Q: What is the target?

A: It is a gamma-glutamylcyclotransferase from Comamonadaceae, and the binder is a nanobody.

Q: Here is the target sequence: MPEGLQRYVFVYGTLRRSGRNDINRLEPTPQFIGMGAVRGRLYHIDWYPGLTLGSDEAVDVVGEVYAIEPALEALLDGYEGIESGLDSEYFKRDLEIDVDGRAYPCLVYEANPAFVRGKTLIGHGDWILFSSGANSIS

And here is the starting nanobody: EVQLVESGGGQVETGGSLRLSCQASGSTSNIYGMAWFRQRPGKEREFVATIYWYASLHTYGSSVKGRFTISRDNAKSTVYLQMNSLKPEDTAVYYCYALKGKDNSWGQGTQVTVSS

Predicted structure:
């Protein structure tokens, strides 16, 4: 029951620790749970990435899981453009993500496929590694 | 300030094995993971493997998956790359890289040469 009321988010892009929009600088302050991965494709859109889910050409897309309060979720929804409807750049998804052997029910912001068309895949699946100047695309 | 020292490079025949080490020293408290990259002759630097402190999560480049294993000594700031079934195309300078945020924390590299 209590864990069914707790909200978690999986962040894989600019919201990650040391990212441009590091979630730890937002209020209400999130609680870091740990690192995990989702199967999918990570695209280099611009100064930010996009994750699309599914098995085709999938890699382990690395991210961080945080426990968040509802007010922070609302802020993130606005930030990701969710409130603009089905033509938004991102969509909300619910996924179970393993962190050190325990499954967490996480909110994930999946990129709209229209926004990743023609964009370069980040083959190792780690936005922070890519954006920090480790210029390996494989 | 983080200093990274690679070791374990050398020459080996096709099919052989090598174990690379990367020891971090200095201000290591902000490191949350480490990666190996390599630069083959005439090629751009490419991703090899990553390990993260906060999870049992290891990732590998497609060309090395199943042959290379990244690991960490729990008591040390040392990361290893076990390289098995080596091929001539694995010849490269291997660099370790500390995941520490915006700073680029590269080691100086260690040469691996795989002879046919």
């Amino acid at each position: 029951m209590p864990e069914g009321l707790q909200r978690y988010v999986f962040v894989y892009g600019t919201l990650r620790r040391s990212g441009r929009n590091d979630i730890n600088r937002l209020e209400p302050t999130p609680q870091f749970i740990g690192m995990g991965a989702v199967r999918g494709r990570l695209y280099h859109i611009d100064w930010y990435p996009g994750l699309t889910l599914g098995s085709d050409e999938a890699v382990d897309v690395v991210g961080e899981v945080y426990a968040i309060e509802p007010a922070l979720e609302a802020l993130l929804d606005g930030y990701e453009g969710i409130e603009s409807g089905l033509d938004s750049e991102y969509f909300k998804r619910d996924l179970e993500i393993d962190v050190d052997g325990r499954a967490y029910p996480c909110l994930v912001y999946e990129a709209n496929p229209a926004f990743v068309r023609g964009k370069t895949l980040i083959g190792h699946g780690d936005w922070i590694l890519f954006s920090s100047g480790a210029n390996s695309i494989s | 300030e983080v200093q990274l020292v690679e070791s374990g490079g050398g020459q080996v025949e096709t099919g052989g094995s090598l174990r690379l080490s990367c020891q971090a020293s200095g201000s290591t408290s902000n490191i949350y993971g480490m990666a190996w990259f390599r630069q083959r002759p005439g090629k751009e630097r490419e991703f090899v493997a990553t390990i993260y402190w906060y999870a049992s999560l290891h990732t590998y480049g497609s060309s090395v998956k199943g042959r290379f294993t990244i690991s960490r000594d729990n008591a040390k700031s040392t990361v290893y790359l076990q390289m098995n079934s080596l091929k001539p195309e694995d010849t490269a300078v291997y660099y370790c890289y500390a995941l520490k945020g915006k700073d680029n924390s590269w080691g100086q590299g260690t040469q691996v040469t795989v002879s046919s």

Where do they meet?

A: The site includes target M35 and V62 on strands, L129 and S132 on a helix, and loop residues such as D100 and D126. The binder's CDR2 covers the strands, while CDR3 and the framework meet the helix. Numbering is sequential along each chain, not an antibody scheme. All structures and outcomes here are computed predictions, unverified by measurement.

Q: Is the first candidate, with S56T and L99I, a poorer binder than the start?

A: No, it is predicted to be better, and becomes the current lead. In CDR2, T56 keeps the backbone hydrogen bond to target D100 and adds one through its side chain. In CDR3, I99 rests against target L129 as leucine did. Binder L57 also gains contact with target G36, and binder K65 forms a salt bridge with target D60. This comparison cannot divide the credit between the substitutions.

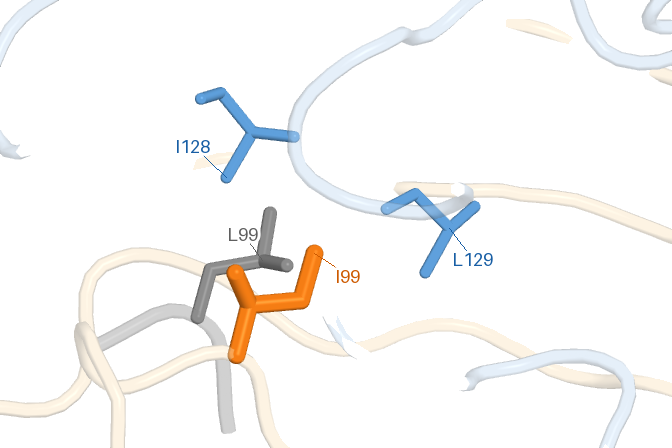
L99I beside target I128 and L129, with the old side chain gray, the new one orange and target residues blue. Dashes in these pictures mark polar contacts in a single prediction; the text counts only contacts that most of the models share.

Q: If Y97L is the only difference from the current lead, does binding stay the same?

A: No, predicted binding decreases. In CDR3, Y97 lies against target L129 and A134 and hydrogen-bonds to the side chain and backbone of S132. Leucine only grazes L129, and a new bond from binder N104 to S132 apparently cannot compensate.

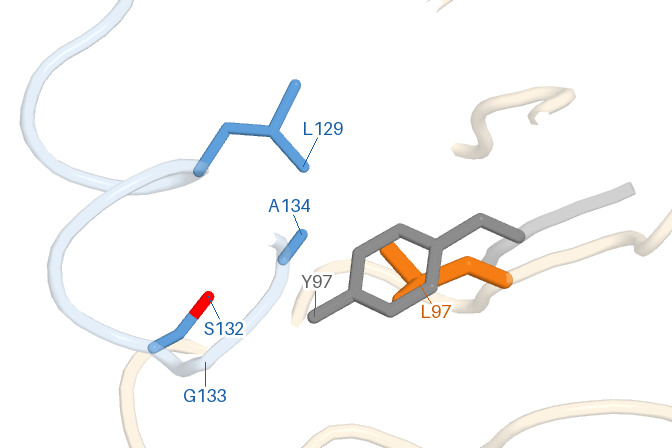
Y97L with target L129, S132, G133 and A134.

Q: Tell me whether Y97D affects binding.

A: It seems to: predicted binding weakens sharply. The model cannot place this candidate reliably, so its contacts are unknown. Aspartate probably lacks the reach to replace tyrosine, and would bring a charge near the target's hydrophobic L129.

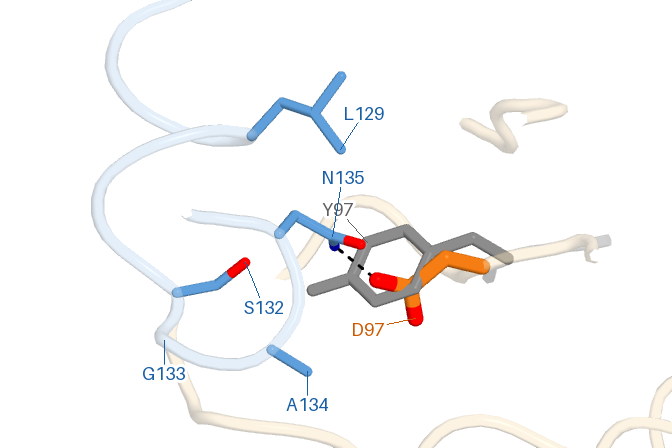
Y97D with target L129 and S132 through N135.

Q: Any binding penalty from T56S?

A: Yes, a predicted penalty. Serine keeps the backbone bond to target D100 but loses the side-chain bond, and binder L57 leaves target G36. Since I99 remains, this reversal isolates a benefit from threonine, whose methyl group may help orient its hydroxyl.

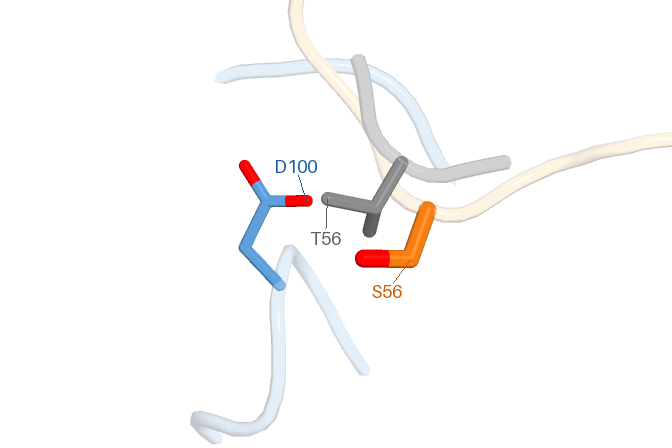
T56S beside target D100.

Q: Is Y52E an upgrade or a downgrade?

A: A large predicted downgrade, with no dependable binding arrangement. In CDR2, Y52 covers target M35 and V62 and hydrogen-bonds to D126. Glutamate would remove the ring and could repel that aspartate.

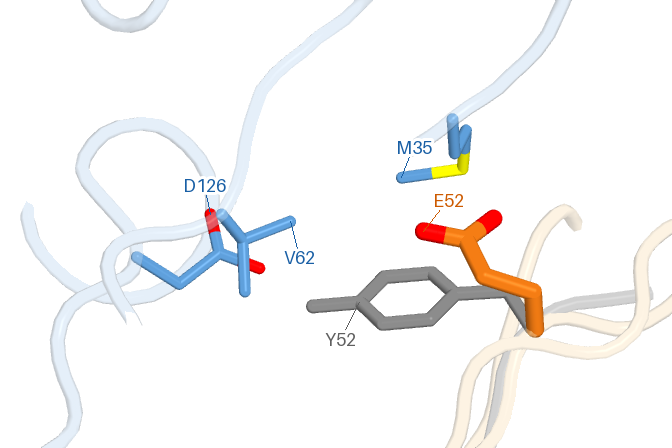
Y52E laid onto the earlier design's pose, with target M35, V62 and D126.

Q: Is the N104Q candidate a poorer binder than the current lead?

A: Yes, it is modelled as poorer. N104 in CDR3 only brushes target S132. The longer glutamine bonds to that residue's backbone and touches target G133, but binder Y97 loses its own bond to the same backbone. The new contact may come at the expense of a more useful one.

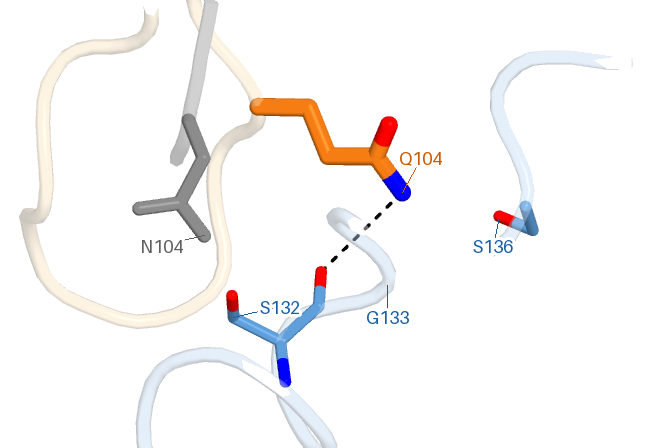
N104Q with target S132, G133 and S136.

Q: With Y52F and Y97F together, does binding remain the same?

A: No, it is expected to decrease, and the binder's placement becomes uncertain. Both rings remain, but the hydroxyls suited to bonding with target D126 and S132 are gone. At least one probably matters, though the pair cannot show which.

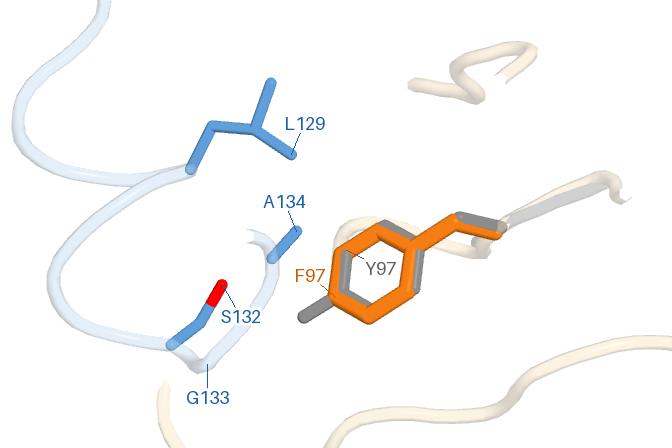
Y97F with target L129, S132, G133 and A134.

Q: Do Y52V and N104I affect binding?

A: They seem to: modelled binding weakens greatly, and no reliable complex emerges. Valine is probably too short to replace tyrosine over target M35 and V62, and its side chain cannot bond to D126. Isoleucine also removes a polar group near target S132, so either substitution could contribute.

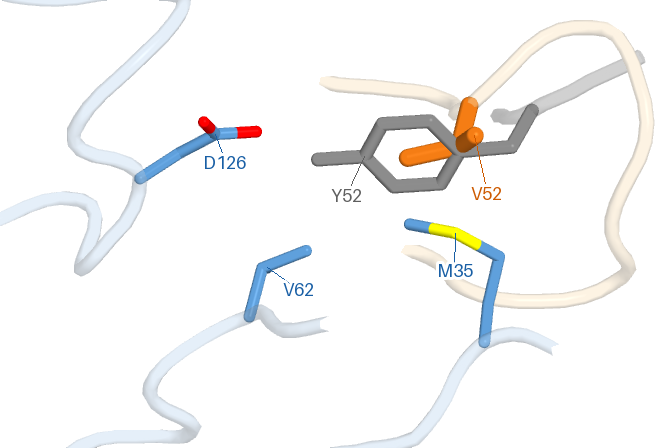
Y52V with target M35, V62 and D126.

Q: Any penalty from A35G with T56P?

A: Yes, a heavy predicted one, with no trustworthy placement. Glycine removes the CDR1 methyl group near target L129. Proline has neither a backbone NH nor a hydroxyl, so it plausibly disrupts the bonding to target D100, although its effect is not isolated.

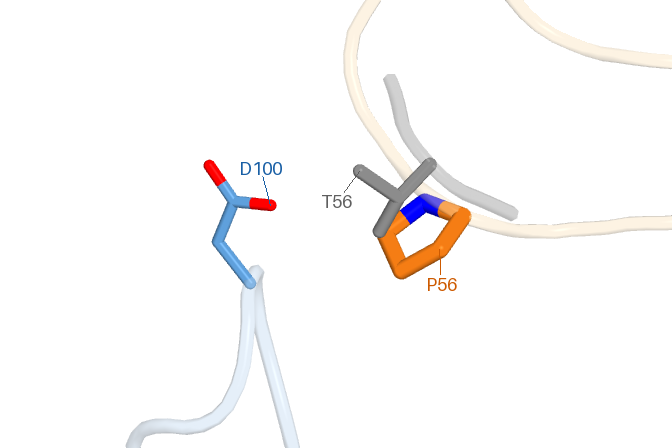
T56P beside target D100.

Q: For binding, is Y54G an upgrade or a downgrade?

A: A large predicted upgrade, and it joins T56 and I99 in the current lead. Y54 in CDR2 touches target M35 in the starting design, but has no steady contact by this stage. Glycine itself merely skims target D100.

The gains lie elsewhere: binder Y32 settles against target R17 and bonds to its backbone, and binder T50 meets target L129. Binder K65 loses its salt bridge to target D60, but also escapes the like charge of target R39. Removing the ring, or freeing the backbone, may let the nanobody seat better.

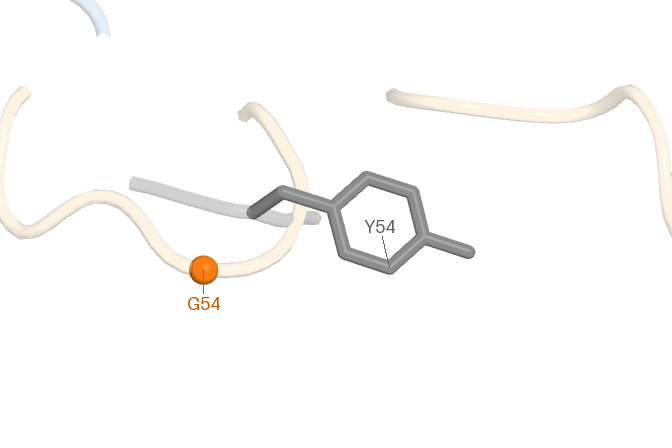
Y54G, with no target residue close enough to be drawn.

Q: Is a candidate with W53I and G101T a poorer binder?

A: Yes, the prediction is poorer. Neither residue at CDR2 position 53 holds a target contact, while threonine at CDR3 position 101 grazes target R17 as well as S18. Elsewhere, binder T50, Y52 and L57 lose contacts with target L129, R16 and A37, respectively, suggesting an indirect effect through loop shape.

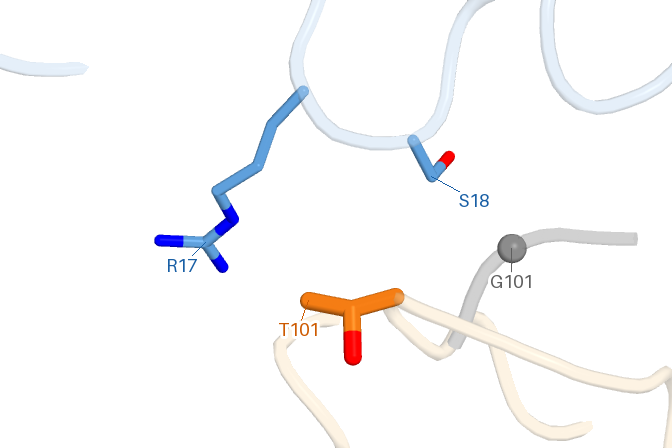
G101T with target R17 and S18.

Q: If Y52S and N104Q are the only differences, does binding hold steady?

A: No, computed binding falls steeply, leaving no credible pose. In the current lead, Y52 bonds to target R16 and D126 and rests on M35, a span serine is unlikely to cover. N104Q, unfavorable alone in the earlier lead, may add to the loss.

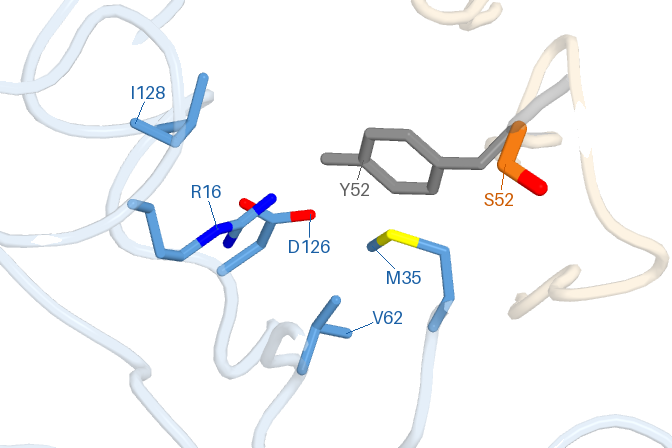
Y52S laid onto the earlier design's pose, with target R16, M35, V62, D126 and I128.

Q: Tell me whether G54H with T59I changes binding.

A: It seems to: predicted binding is far weaker, and the pose is unresolved. The original CDR2 residues only lightly touch target D100 and V62, respectively, so direct contacts explain little. Histidine may undo the room or flexibility that glycine provides.

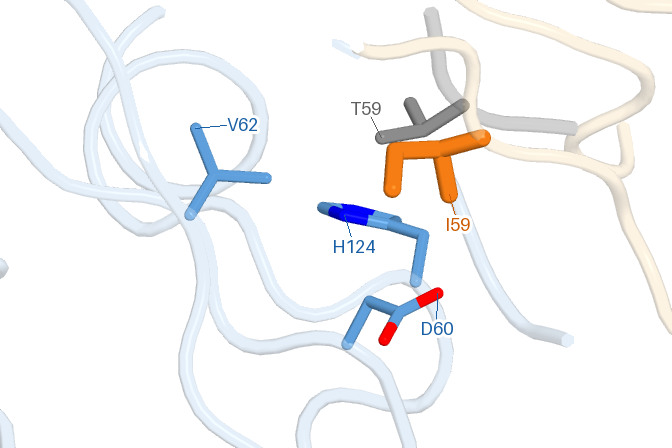
T59I with target D60, V62 and H124.

Q: Any binding penalty from G54A and N104V?

A: Yes, a large one in the model, which finds no convincing fit. The replaced residues make only glancing contact with target D100 and S132. Even a methyl group may be unwelcome at binder position 54, but the valine could also be responsible.

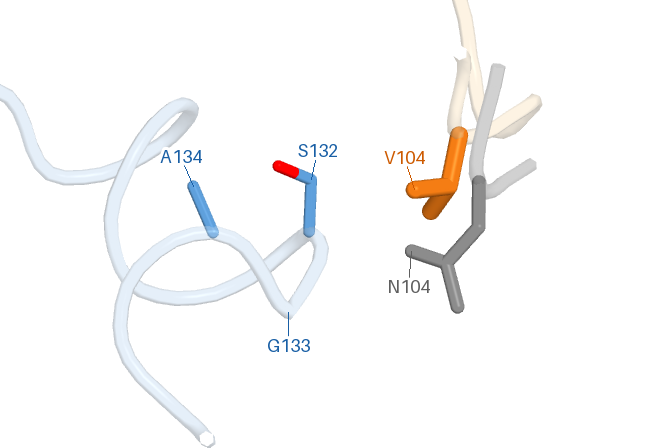
N104V with target S132, G133 and A134.

Q: Is A55P with G101T an upgrade or a downgrade?

A: A large computed downgrade. In CDR2, proline trades alanine's contact with target M35 for G34, V99 and D100. Binder T56 loses its hydrogen bonds to D100, and binder L57 leaves target A37. Binder position 101 still just brushes target S18. Proline may be reshaping CDR2, though G101T cannot be excluded.

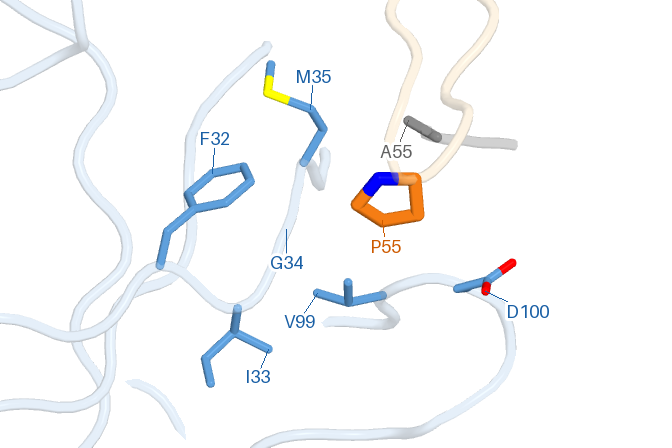
A55P with target F32 through M35, V99 and D100.

Q: Does combining Y52W and K102V make a poorer binder?

A: Yes, it is predicted to be much poorer. Tryptophan covers target M35 and V62 but lacks tyrosine's bonds to R16 and D126, and binder T50 loses target L129. In CDR3, valine grazes target S18 where lysine has no steady partner. The pair suggests, without isolating it, that aromatic bulk is insufficient at binder position 52.

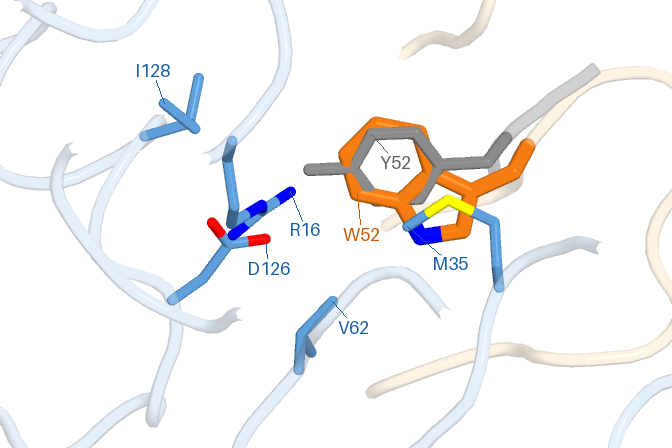
Y52W with target R16, M35, V62, D126 and I128.

Q: With Y32L and L57R, does binding remain the same?

A: No, it is expected to drop sharply. In CDR1, leucine loses tyrosine's bond to the target R17 backbone and only skims R17 and S18. In CDR2, arginine gains a salt bridge to target D60 but gives up leucine's fit against G36, A37 and V62. Binder T50 also loses target L129. The charge pair apparently cannot repay these losses.

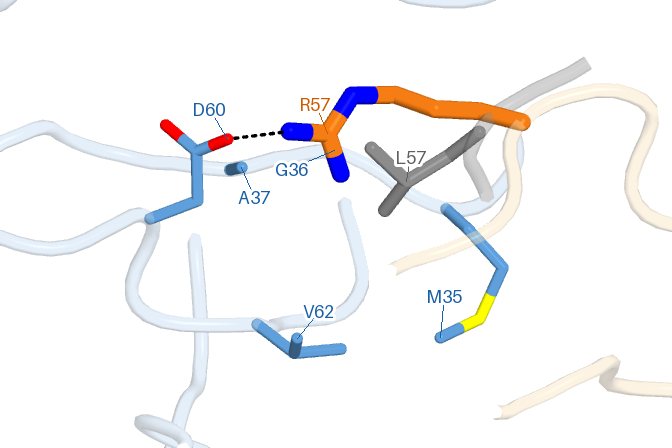
L57R with target M35, G36, A37, D60 and V62.

Q: Which design is best overall?

A: The one carrying Y54G, S56T and L99I. It is predicted to bind far better than the start, with moderate confidence in its interface.

Its sequence is: EVQLVESGGGQVETGGSLRLSCQASGSTSNIYGMAWFRQRPGKEREFVATIYWGATLHTYGSSVKGRFTISRDNAKSTVYLQMNSLKPEDTAVYYCYAIKGKDNSWGQGTQVTVSS

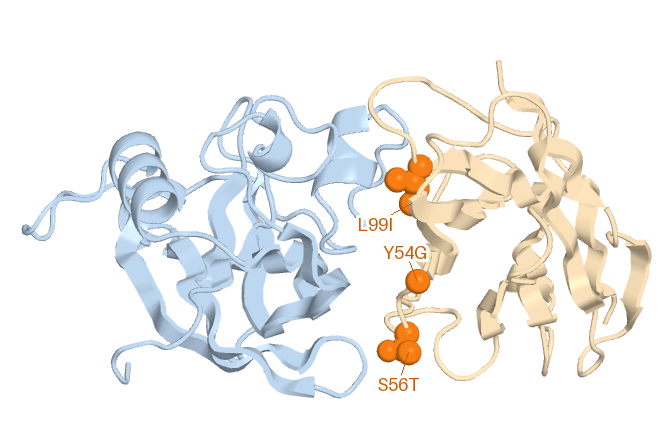
The whole final complex, with the target pale blue, the binder pale orange and side chains that differ from the start as orange spheres.

Q: What does this target want from a binder?

A: The predictions favor hydrophobic cover edged with hydrogen bonds. Binder F37, F47, T50, Y97 and I99 surround target L129, while binder W106 meets target A134. On the strands, compact nonpolar binder residues fit: A55 against target M35, and L57 against target G36, A37 and V62.

Tyrosine is favored at binder positions 52 and 97, where it combines packing with bonds to target R16 and D126, and to S132, respectively. Binder Y32 plays a similar part at target R17. In CDR2, threonine is preferred at 56 for bonding to target D100, and glycine at 54 apparently helps other residues reach the surface.

The predictions argue against acidic or smaller replacements for binder Y52 and Y97, and against glutamine at 104. Paired substitutions also caution, less directly, against removing those tyrosines' hydroxyls, placing proline at 55 or 56, or trading L57's packing for a salt bridge.